Designing a minibinder against a bacterial DUF177 protein

A leucine on a loop, just ahead of a short strand, marked the site on this target, a bacterial DUF177 domain-containing protein. Beside it lay more nonpolar side chains and a helix rich in serines and glutamates.

The target sequence was: MQIEFRKVPFTAKEFNVELDSVKLEGTFCKMSPTLAKVEATLVGSTSVDCCRCGAEYTINLNENLEFLLSNRVYEDESELENLVIEIENDMIDFDEIIESEISSIRSDYHICALCLENKDSIEKEY

The starting binder, a helical protein of 64 residues, was: NQVEKFIEQILSYGKKLKENEKIYKMLEIELEEIISKSEHFGPLELRFKLNRLKKKYKEEIENQ

Modelled complex:
Amino acid sequence: MQIEFRKVPFTAKEFNVELDSVKLEGTFCKMSPTLAKVEATLVGSTSVDCCRCGAEYTINLNENLEFLLSNRVYEDESELENLVIEIENDMIDFDEIIESEISSIRSDYHICALCLENKDSIEKEY
Amino acid sequence: NQVEKFIEQILSYGKKLKENEKIYKMLEIELEEIISKSEHFGPLELRFKLNRLKKKYKEEIENQ
């Protein structure tokens, strides 16, 4: 799903994208002629590999995702409350967004239930 | 660049968490892990990792 930034309304518009067994759905709207806000939920499941034993297992996802999109170079030095992503060619690509979010989760540190039962390290229980 | 600015924002959250040294130390460990592996992440992937870390510790600040 791709949307031209100039076509983004100032009133909240719903979107829904899906990749494999994961759905990203929420709303987007302009905050200004150069900034849009995205508020969404990532729901579903994905497979991961245990960082200790390499076993493949499934995790459930239910995460809130909030960020801004900018069609210009964002150089505001004031403290930002939200992530600002600069878009290219005035295009918003929600398929790239869901793919990147899933990839960022799968590359996190994951330990399966069996390895957790055998862990005795305080450093690994943060 | 925006990545460096996000890292600075996450570090500023750490300063606000200084009264809870345990949580602050966890933030530093997680941030250093992301930075040390950053060349292996796609540019959007890295931004989403930092966004998730920032949100996690923003919530910790609000629950103090």
């Amino acid at each position: 799903m791709q949307i031209e930034f100039r076509k983004v309304p100032f009133t909240a518009k719903e979107f829904n994208v899906e990749l494999d067994s994961v759905k990203l759905e929420g709303t987007f709207c302009k905050m200004s002629p150069t900034l849009a806000k995205v508020e969404a939920t990532l729901v579903g499941s994905t497979s991961v590999d245990c960082c200790r034993c390499g076993a493949e297992y499934t995790i459930n996802l239910n995460e809130n995702l909030e960020f801004l999109l900018s069609n210009r170079v964002y150089e505001d030095e004031s403290e930002l409350e939200n992530l600002v992503i600069e878009i290219e060619n005035d295009m918003i690509d929600f398929d790239e967004i869901i793919e990147s979010e899933i990839s960022s989760i799968r590359s996190d540190y994951h330990i399966c239930a069996l390895c957790l039962e055998n862990k005795d390290s305080i450093e690994k229980e943060y | 660049n925006q990545v460096e600015k996000f890292i600075e924002q996450i570090l500023s959250y750490g300063k606000k968490l200084k009264e809870n040294e345990k949580i602050y130390k966890m933030l530093e460990i997680e941030l250093e892990e992301i930075i040390s592996k950053s060349e292996h992440f796609g540019p959007l992937e890295l931004r989403f990792k930092l966004n998730r870390l920032k949100k996690k510790y923003k919530e910790e600040i609000e629950n103090q």

All structures and effects were computed, not measured, with each effect resting on how a structure prediction rated the interface. At the start, the binder's first and third helices met target L83, that loop leucine, and the third also ran along the target's helix. Each mutant was made from the best design so far, called the working design.

The first mutant changed F to L at position 6 and E to F at position 45. Binder F6 had rested on target L83, and E45 had hydrogen-bonded to target S103 and S107. Predicted binding was greatly reduced, and the binder could not be placed reliably. Phenylalanine cannot make those bonds, a plausible cost, though either edit could have contributed.

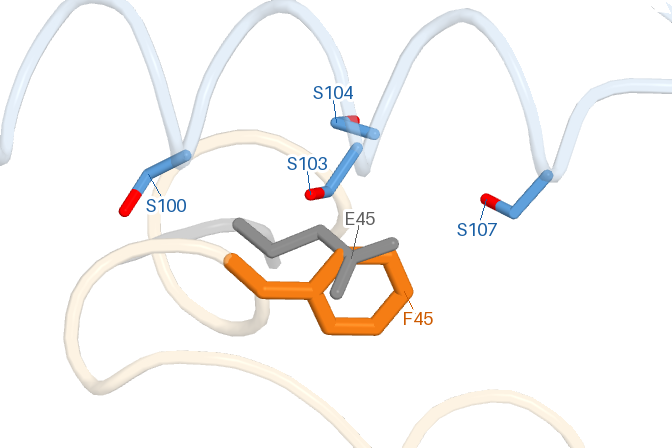
E to F at position 45 near target S103 and S107, with the old side chain gray, the new one orange and target residues blue. Only one of the repeated predictions is pictured each time, with dashes for its possible hydrogen bonds; some don't hold up in repeat predictions, and the text doesn't count them.

Next came L to K at position 44 and R to L at position 47, on the third helix. L44 had touched target I85, I97 and S100, and R47 had touched target L83. Predicted affinity increased, and this became the working design. K44 formed a salt bridge with target E96, while L47 stayed against L83. The charge pair, the nonpolar match between leucines, or both may have helped.

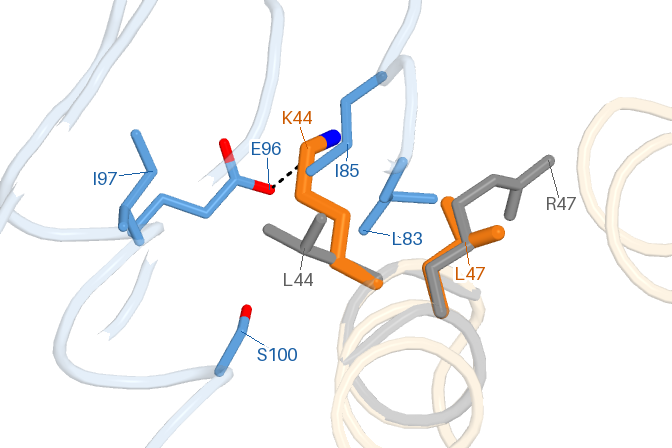
L to K at position 44 and R to L at position 47, with target L83, I85 and E96.

The third mutant carried R to T at position 52 and K to R at position 55. R52 had formed salt bridges with target E101 and D108 and hydrogen bonds with S104, while K55 had bonded to the target backbone at N64. It scored far below the working design and gave no dependable placement. Threonine, short and neutral, probably could not replace an arginine spanning two acids.

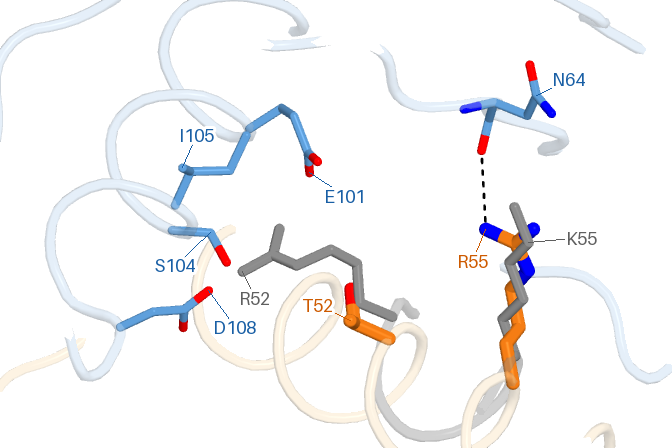
R to T at position 52 and K to R at position 55, with target N64, E101 and D108.

N to K at position 51 was then paired with R to S at position 52. N51 had met target L83 and the backbone of E66, and R52 had held the same acids. The predicted effect was strongly negative. With the pose uncertain, the missing arginine was only a suspect, though one shared with the previous mutant.

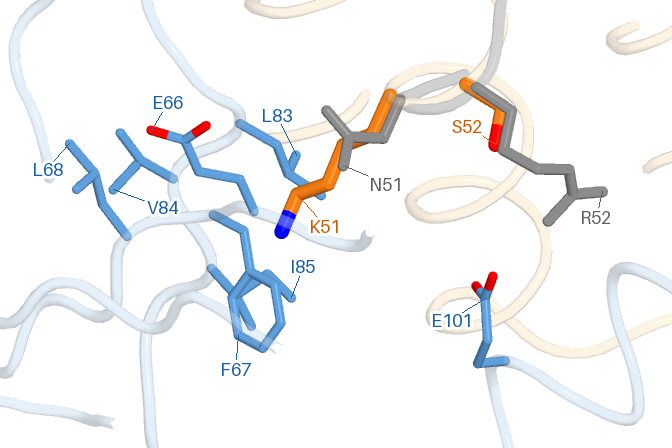
N to K at position 51 and R to S at position 52, overlaid on the earlier pose near target E66, L83 and E101.

Another mutant changed F to R at position 6 and E to L at position 45, replacing the ring on target L83 and the acid bonded to target S103 and S107. It was a much poorer predicted binder, with no trustworthy pose. Again, a nonpolar side chain facing serine hydroxyls may have been part of the cost.

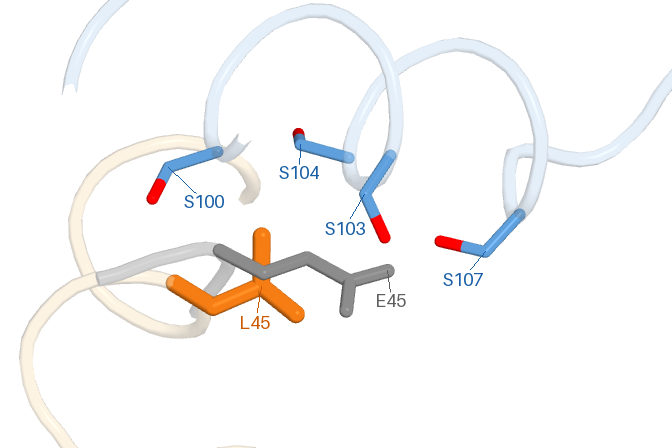
E to L at position 45, beside target S100, S103, S104 and S107.

Then came K to I at position 44 and K to T at position 49. K44 had paired with target E96, and K49 had engaged target S104, S107 and D108. Predicted binding was improved, and both edits were carried forward. In a shifted pose, I44 lay against target I85, E96 and S100, T49 hydrogen-bonded to target S104, and binder F48 reached target I97 while leaving L65. A better fit may have outweighed the lost salt bridges.

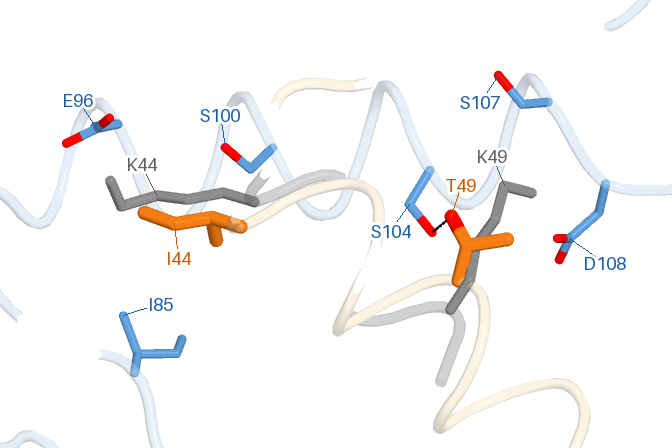
K to I at position 44 and K to T at position 49, with target I85, E96, S104 and D108.

The seventh mutant had Q to R at position 2 and F to R at position 48. Q2 had bonded to the target backbone at V84, and F48 had sat among target F67, L83, I85, I97, S100 and E101. Predicted affinity decreased sharply. R2 and R48 formed salt bridges with target E77 and E101, respectively, but the ring's nonpolar contacts were gone. The charge pairs apparently could not pay for vacating that pocket.

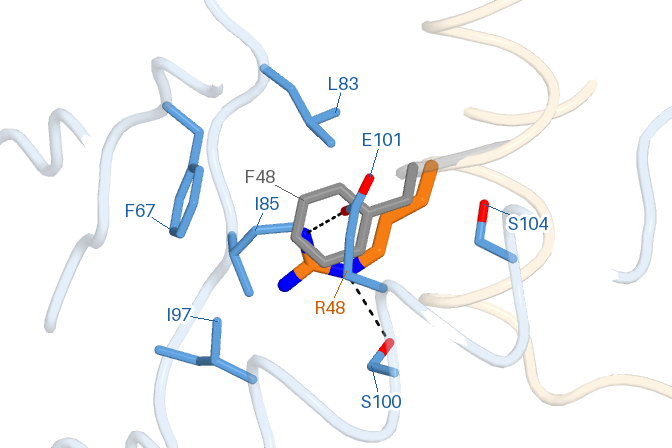
F to R at position 48, among target F67, L83, I85, I97 and E101.

K to Y at position 22 followed, with R to S at position 52. K22, on the second helix, had no lasting contact, whereas R52 had bridged target E101 and D108. This mutant scored far below the working design. The pose moved, and neither new residue engaged the target steadily, making the lost arginine network the likelier cause.

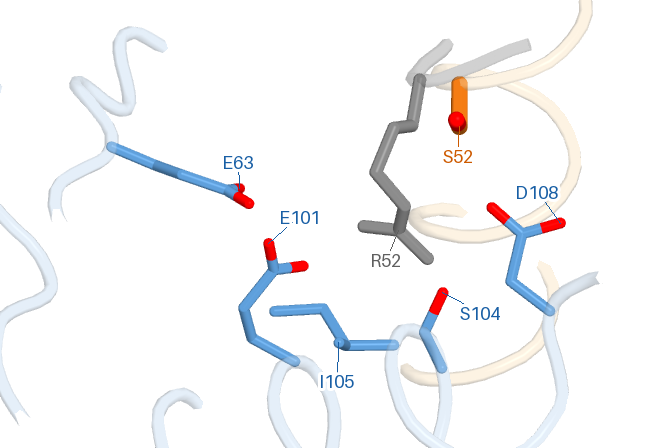
R to S at position 52, with target E101, S104, I105 and D108.

The next edits were E to D at position 21 and I to K at position 29, on the second helix, where neither old residue had touched the target consistently. Predicted binding was reduced. The replacements made no steady contact either, although the pose shifted. The contacts did not explain this result.

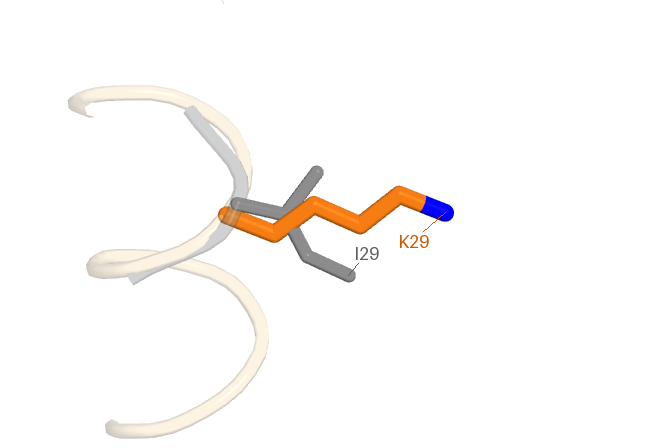
I to K at position 29, with the old binder overlaid on the new pose and no target residue near enough to draw.

The tenth mutant changed F to Q at position 6 and M to L at position 26. F6 had leaned on target L83, and M26 on target Y109. The predicted effect was positive, and this became the working design. Q6 still touched L83, so that contact needed no ring, while L26 had no regular partner. Binder Q9 and Y13 picked up hydrogen bonds to the target's L80 backbone and E81, suggesting that the first helix sat better against the loop.

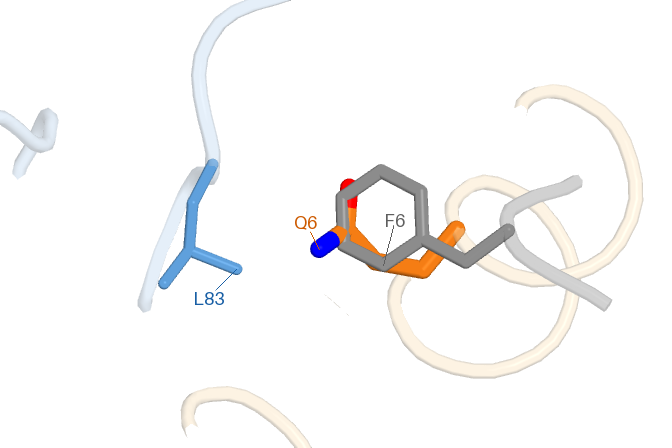
F to Q at position 6, beside target L83.

Q to N at position 9 was combined with K to N at position 54. The old residues had hydrogen-bonded to the target backbone at L80 and E81, respectively. Predicted affinity decreased. Neither asparagine kept a contact, the pose shifted, and binder Q6 and Y13 also let go of the loop. The shorter side chains probably lacked the reach.

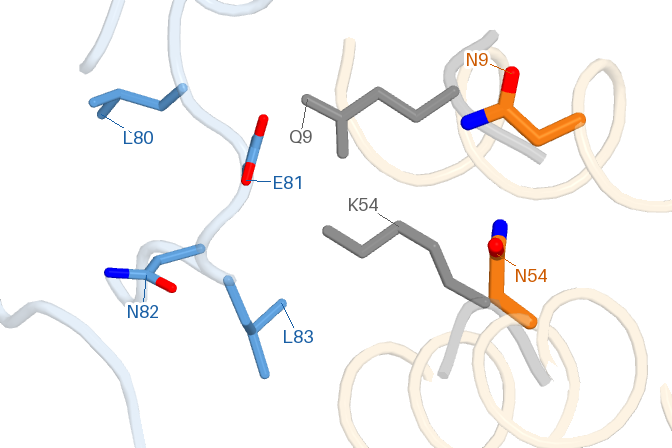
Q to N at position 9 and K to N at position 54, along target L80 to L83.

The following mutant had G to P at position 42 and E to M at position 45. G42, in a loop, had no stable contact, while E45 had bonded to target S103 and S107. It was a poorer predicted binder. P42 remained unengaged, and M45 lay against target S100, S103 and S104 without the hydrogen bonds. Packing may have been an incomplete substitute, though proline's rigidity could also have mattered.

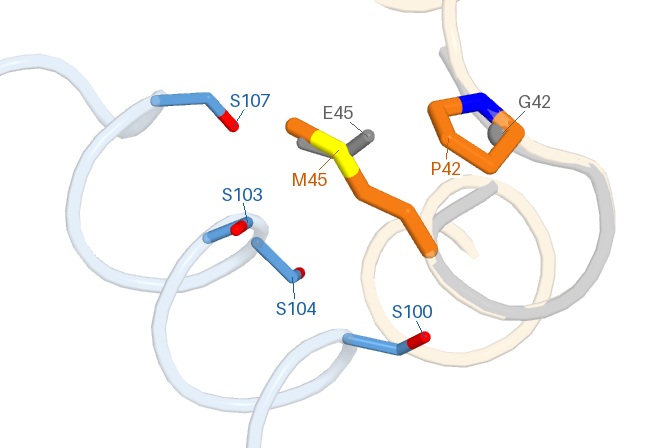
G to P at position 42 and E to M at position 45, with target S100, S103, S104 and S107.

Next were K to R at position 5 and F to Y at position 48. K5 had only grazed target Y74, D76 and L80, while F48 had filled the pocket, which now included target L65 again. Predicted binding was greatly reduced, leaving no reliable pose. Tyrosine adds only a hydroxyl, but a snug, largely nonpolar pocket may have offered it neither room nor a partner.

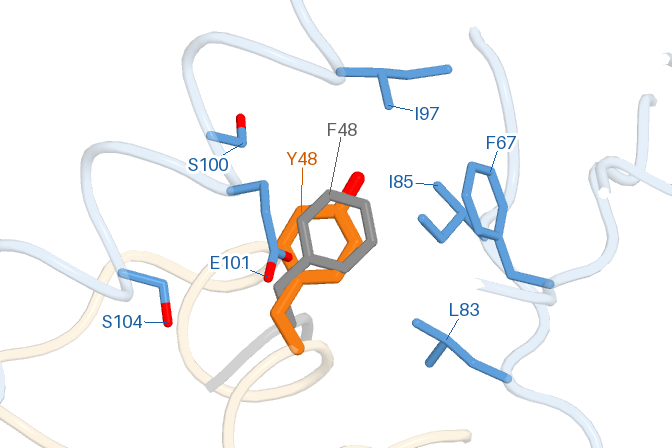
F to Y at position 48, among target F67, L83, I85 and I97.

F to R at position 48 then appeared with K to Y at position 55, replacing the ring in the pocket and the lysine bonded to the backbone of target N64. The predicted effect was strongly negative, and the binder's placement was unresolved. Charge is costly to bury, so R48 was a likely contributor.

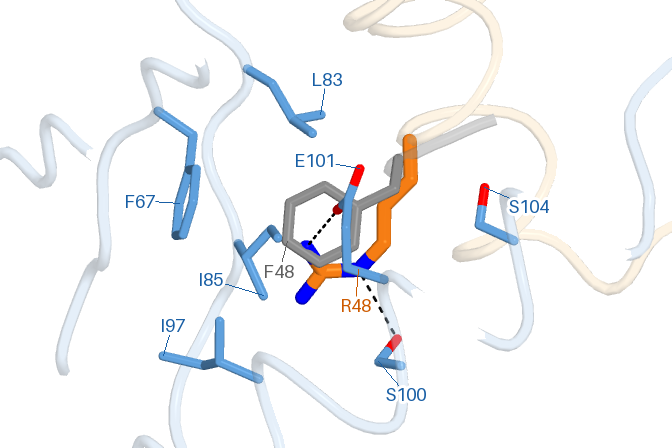
F to R at position 48, with target F67, I85, I97 and E101.

The fifteenth mutant changed E to Q at position 45 and F to K at position 48. E45 had bonded to the target's serines, and F48 had occupied the neighboring pocket. It scored far below the working design, without a pose firm enough to interpret. Lysine presumably suited the pocket as poorly as arginine, and the glutamine's own effect could not be separated.

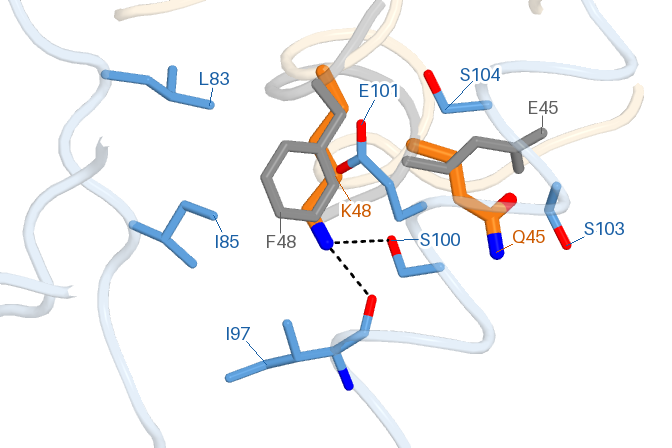
E to Q at position 45 and F to K at position 48, with target I85, I97, S103 and S104.

Q to H at position 9 came with F to I at position 48. Q9 had bonded to the backbone of target L80, and F48 had reached across the pocket to the target's strands. Predicted affinity decreased steeply. H9 kept the backbone bond, but I48 touched only target S100 and E101, and binder R52 lost its salt bridge to E101. Being nonpolar was apparently not enough without the ring's size and shape.

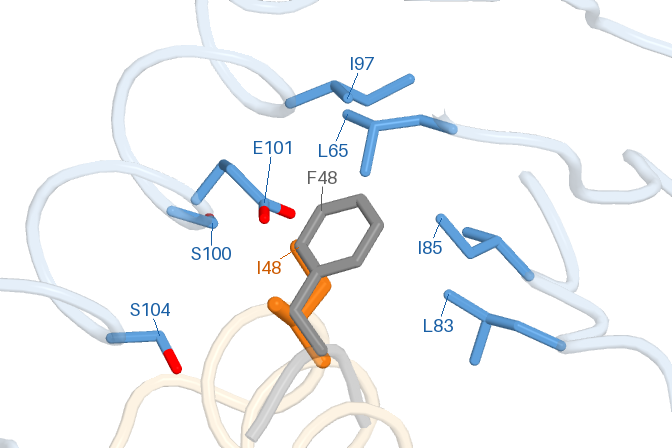
F to I at position 48, among target L65, L83, I85, S100 and E101.

Another mutant carried L to V at position 47 and R to M at position 52. L47 had rested against target L83 and I85, and R52 had engaged target E101, S104, I105 and D108. It was a much poorer predicted binder and could not be positioned with confidence. Methionine is long but uncharged, so length alone seemed insufficient, although the smaller valine may have added to the loss.

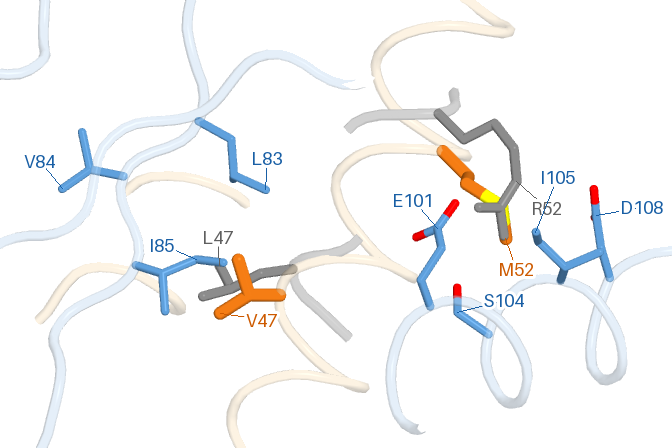
L to V at position 47 and R to M at position 52, with target L83, I85, E101 and D108.

Then came Y to W at position 13 and E to D at position 45. Y13 had hydrogen-bonded to target E81, and E45 to target S103 and S107. Predicted binding was greatly reduced. W13 had no persistent contact, and D45 bonded to target S100, S103 and S104 but missed S107. Binder Q9 and I44 also lost target L80 and I85, respectively. The shorter acid, the lost tyrosine hydroxyl, or both may have been responsible.

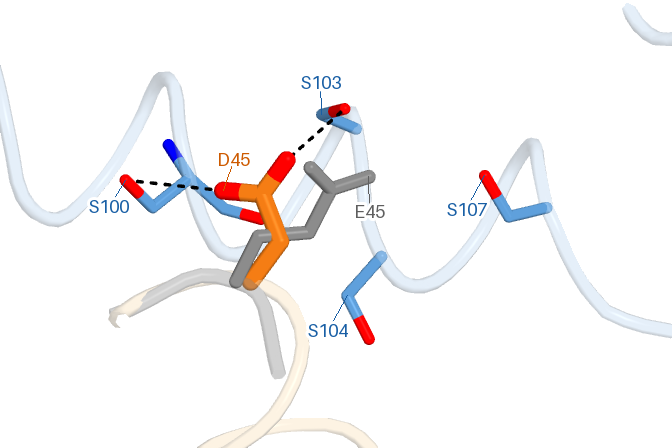
E to D at position 45, beside target S100, S103, S104 and S107.

Q to L at position 9 was paired with K to D at position 54, where the old residues had bonded to the target backbone at L80 and E81. The predicted effect was strongly negative. Neither replacement held a contact, and binder Q6 and Y13 lost theirs. Neither new side chain can donate a hydrogen bond to a backbone carbonyl, and aspartate may also have been repelled by target E81.

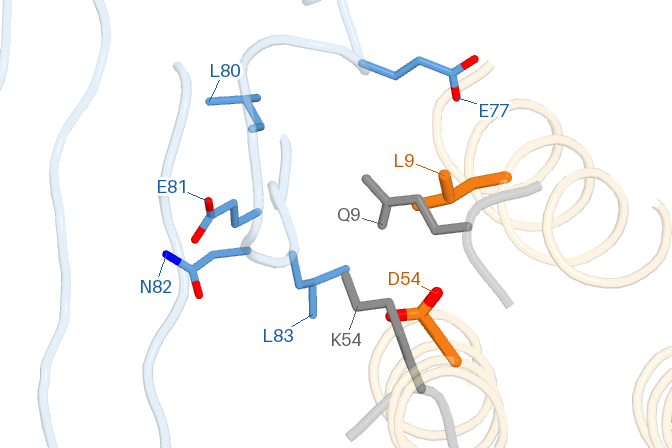
Q to L at position 9 and K to D at position 54, with target E77, L80 and E81.

The best design overall was therefore the tenth mutant, which scored far above the start and had a confidently predicted interface. It carried F to Q at position 6, M to L at position 26, L to I at position 44, R to L at position 47 and K to T at position 49.

Its sequence was: NQVEKQIEQILSYGKKLKENEKIYKLLEIELEEIISKSEHFGPIELLFTLNRLKKKYKEEIENQ

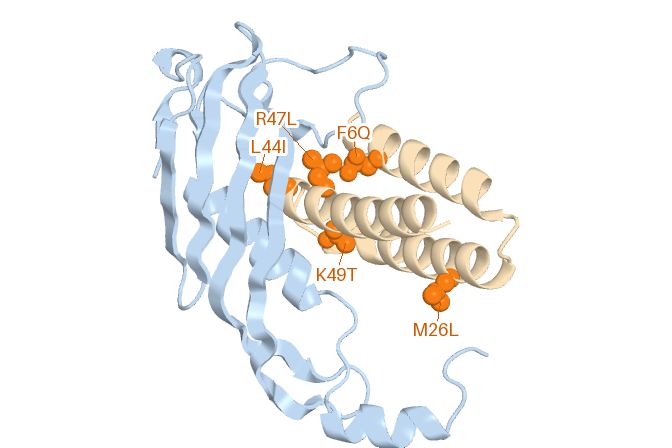
The whole final complex, with the target pale blue, the binder pale orange and side chains that differ from the start as orange spheres.

Because edits came in pairs, the preferences at single positions remained inferences. Most consistently, the predictions favored three residues on the binder's third helix: phenylalanine at position 48, in the pocket lined by target L65, F67, L83, I85 and I97; arginine at position 52, joining target E101, S104 and D108; and glutamate at position 45, reaching target S103 and S107. Every mutant that altered one of them scored below its working design.

Around that core, the predictions favored nonpolar side chains at positions 44 and 47 near target I85, and a small hydrogen-bonding residue at position 49 beside target S104. Along the target's loop, they favored Q6 against L83 and long hydrogen-bond donors at positions 9, 13 and 54 facing L80 and E81. They argued against a charge, a hydroxyl or a smaller side chain at position 48, a neutral residue at position 52, a nonpolar or shorter one at position 45, and shortening or removing the donors that held the loop.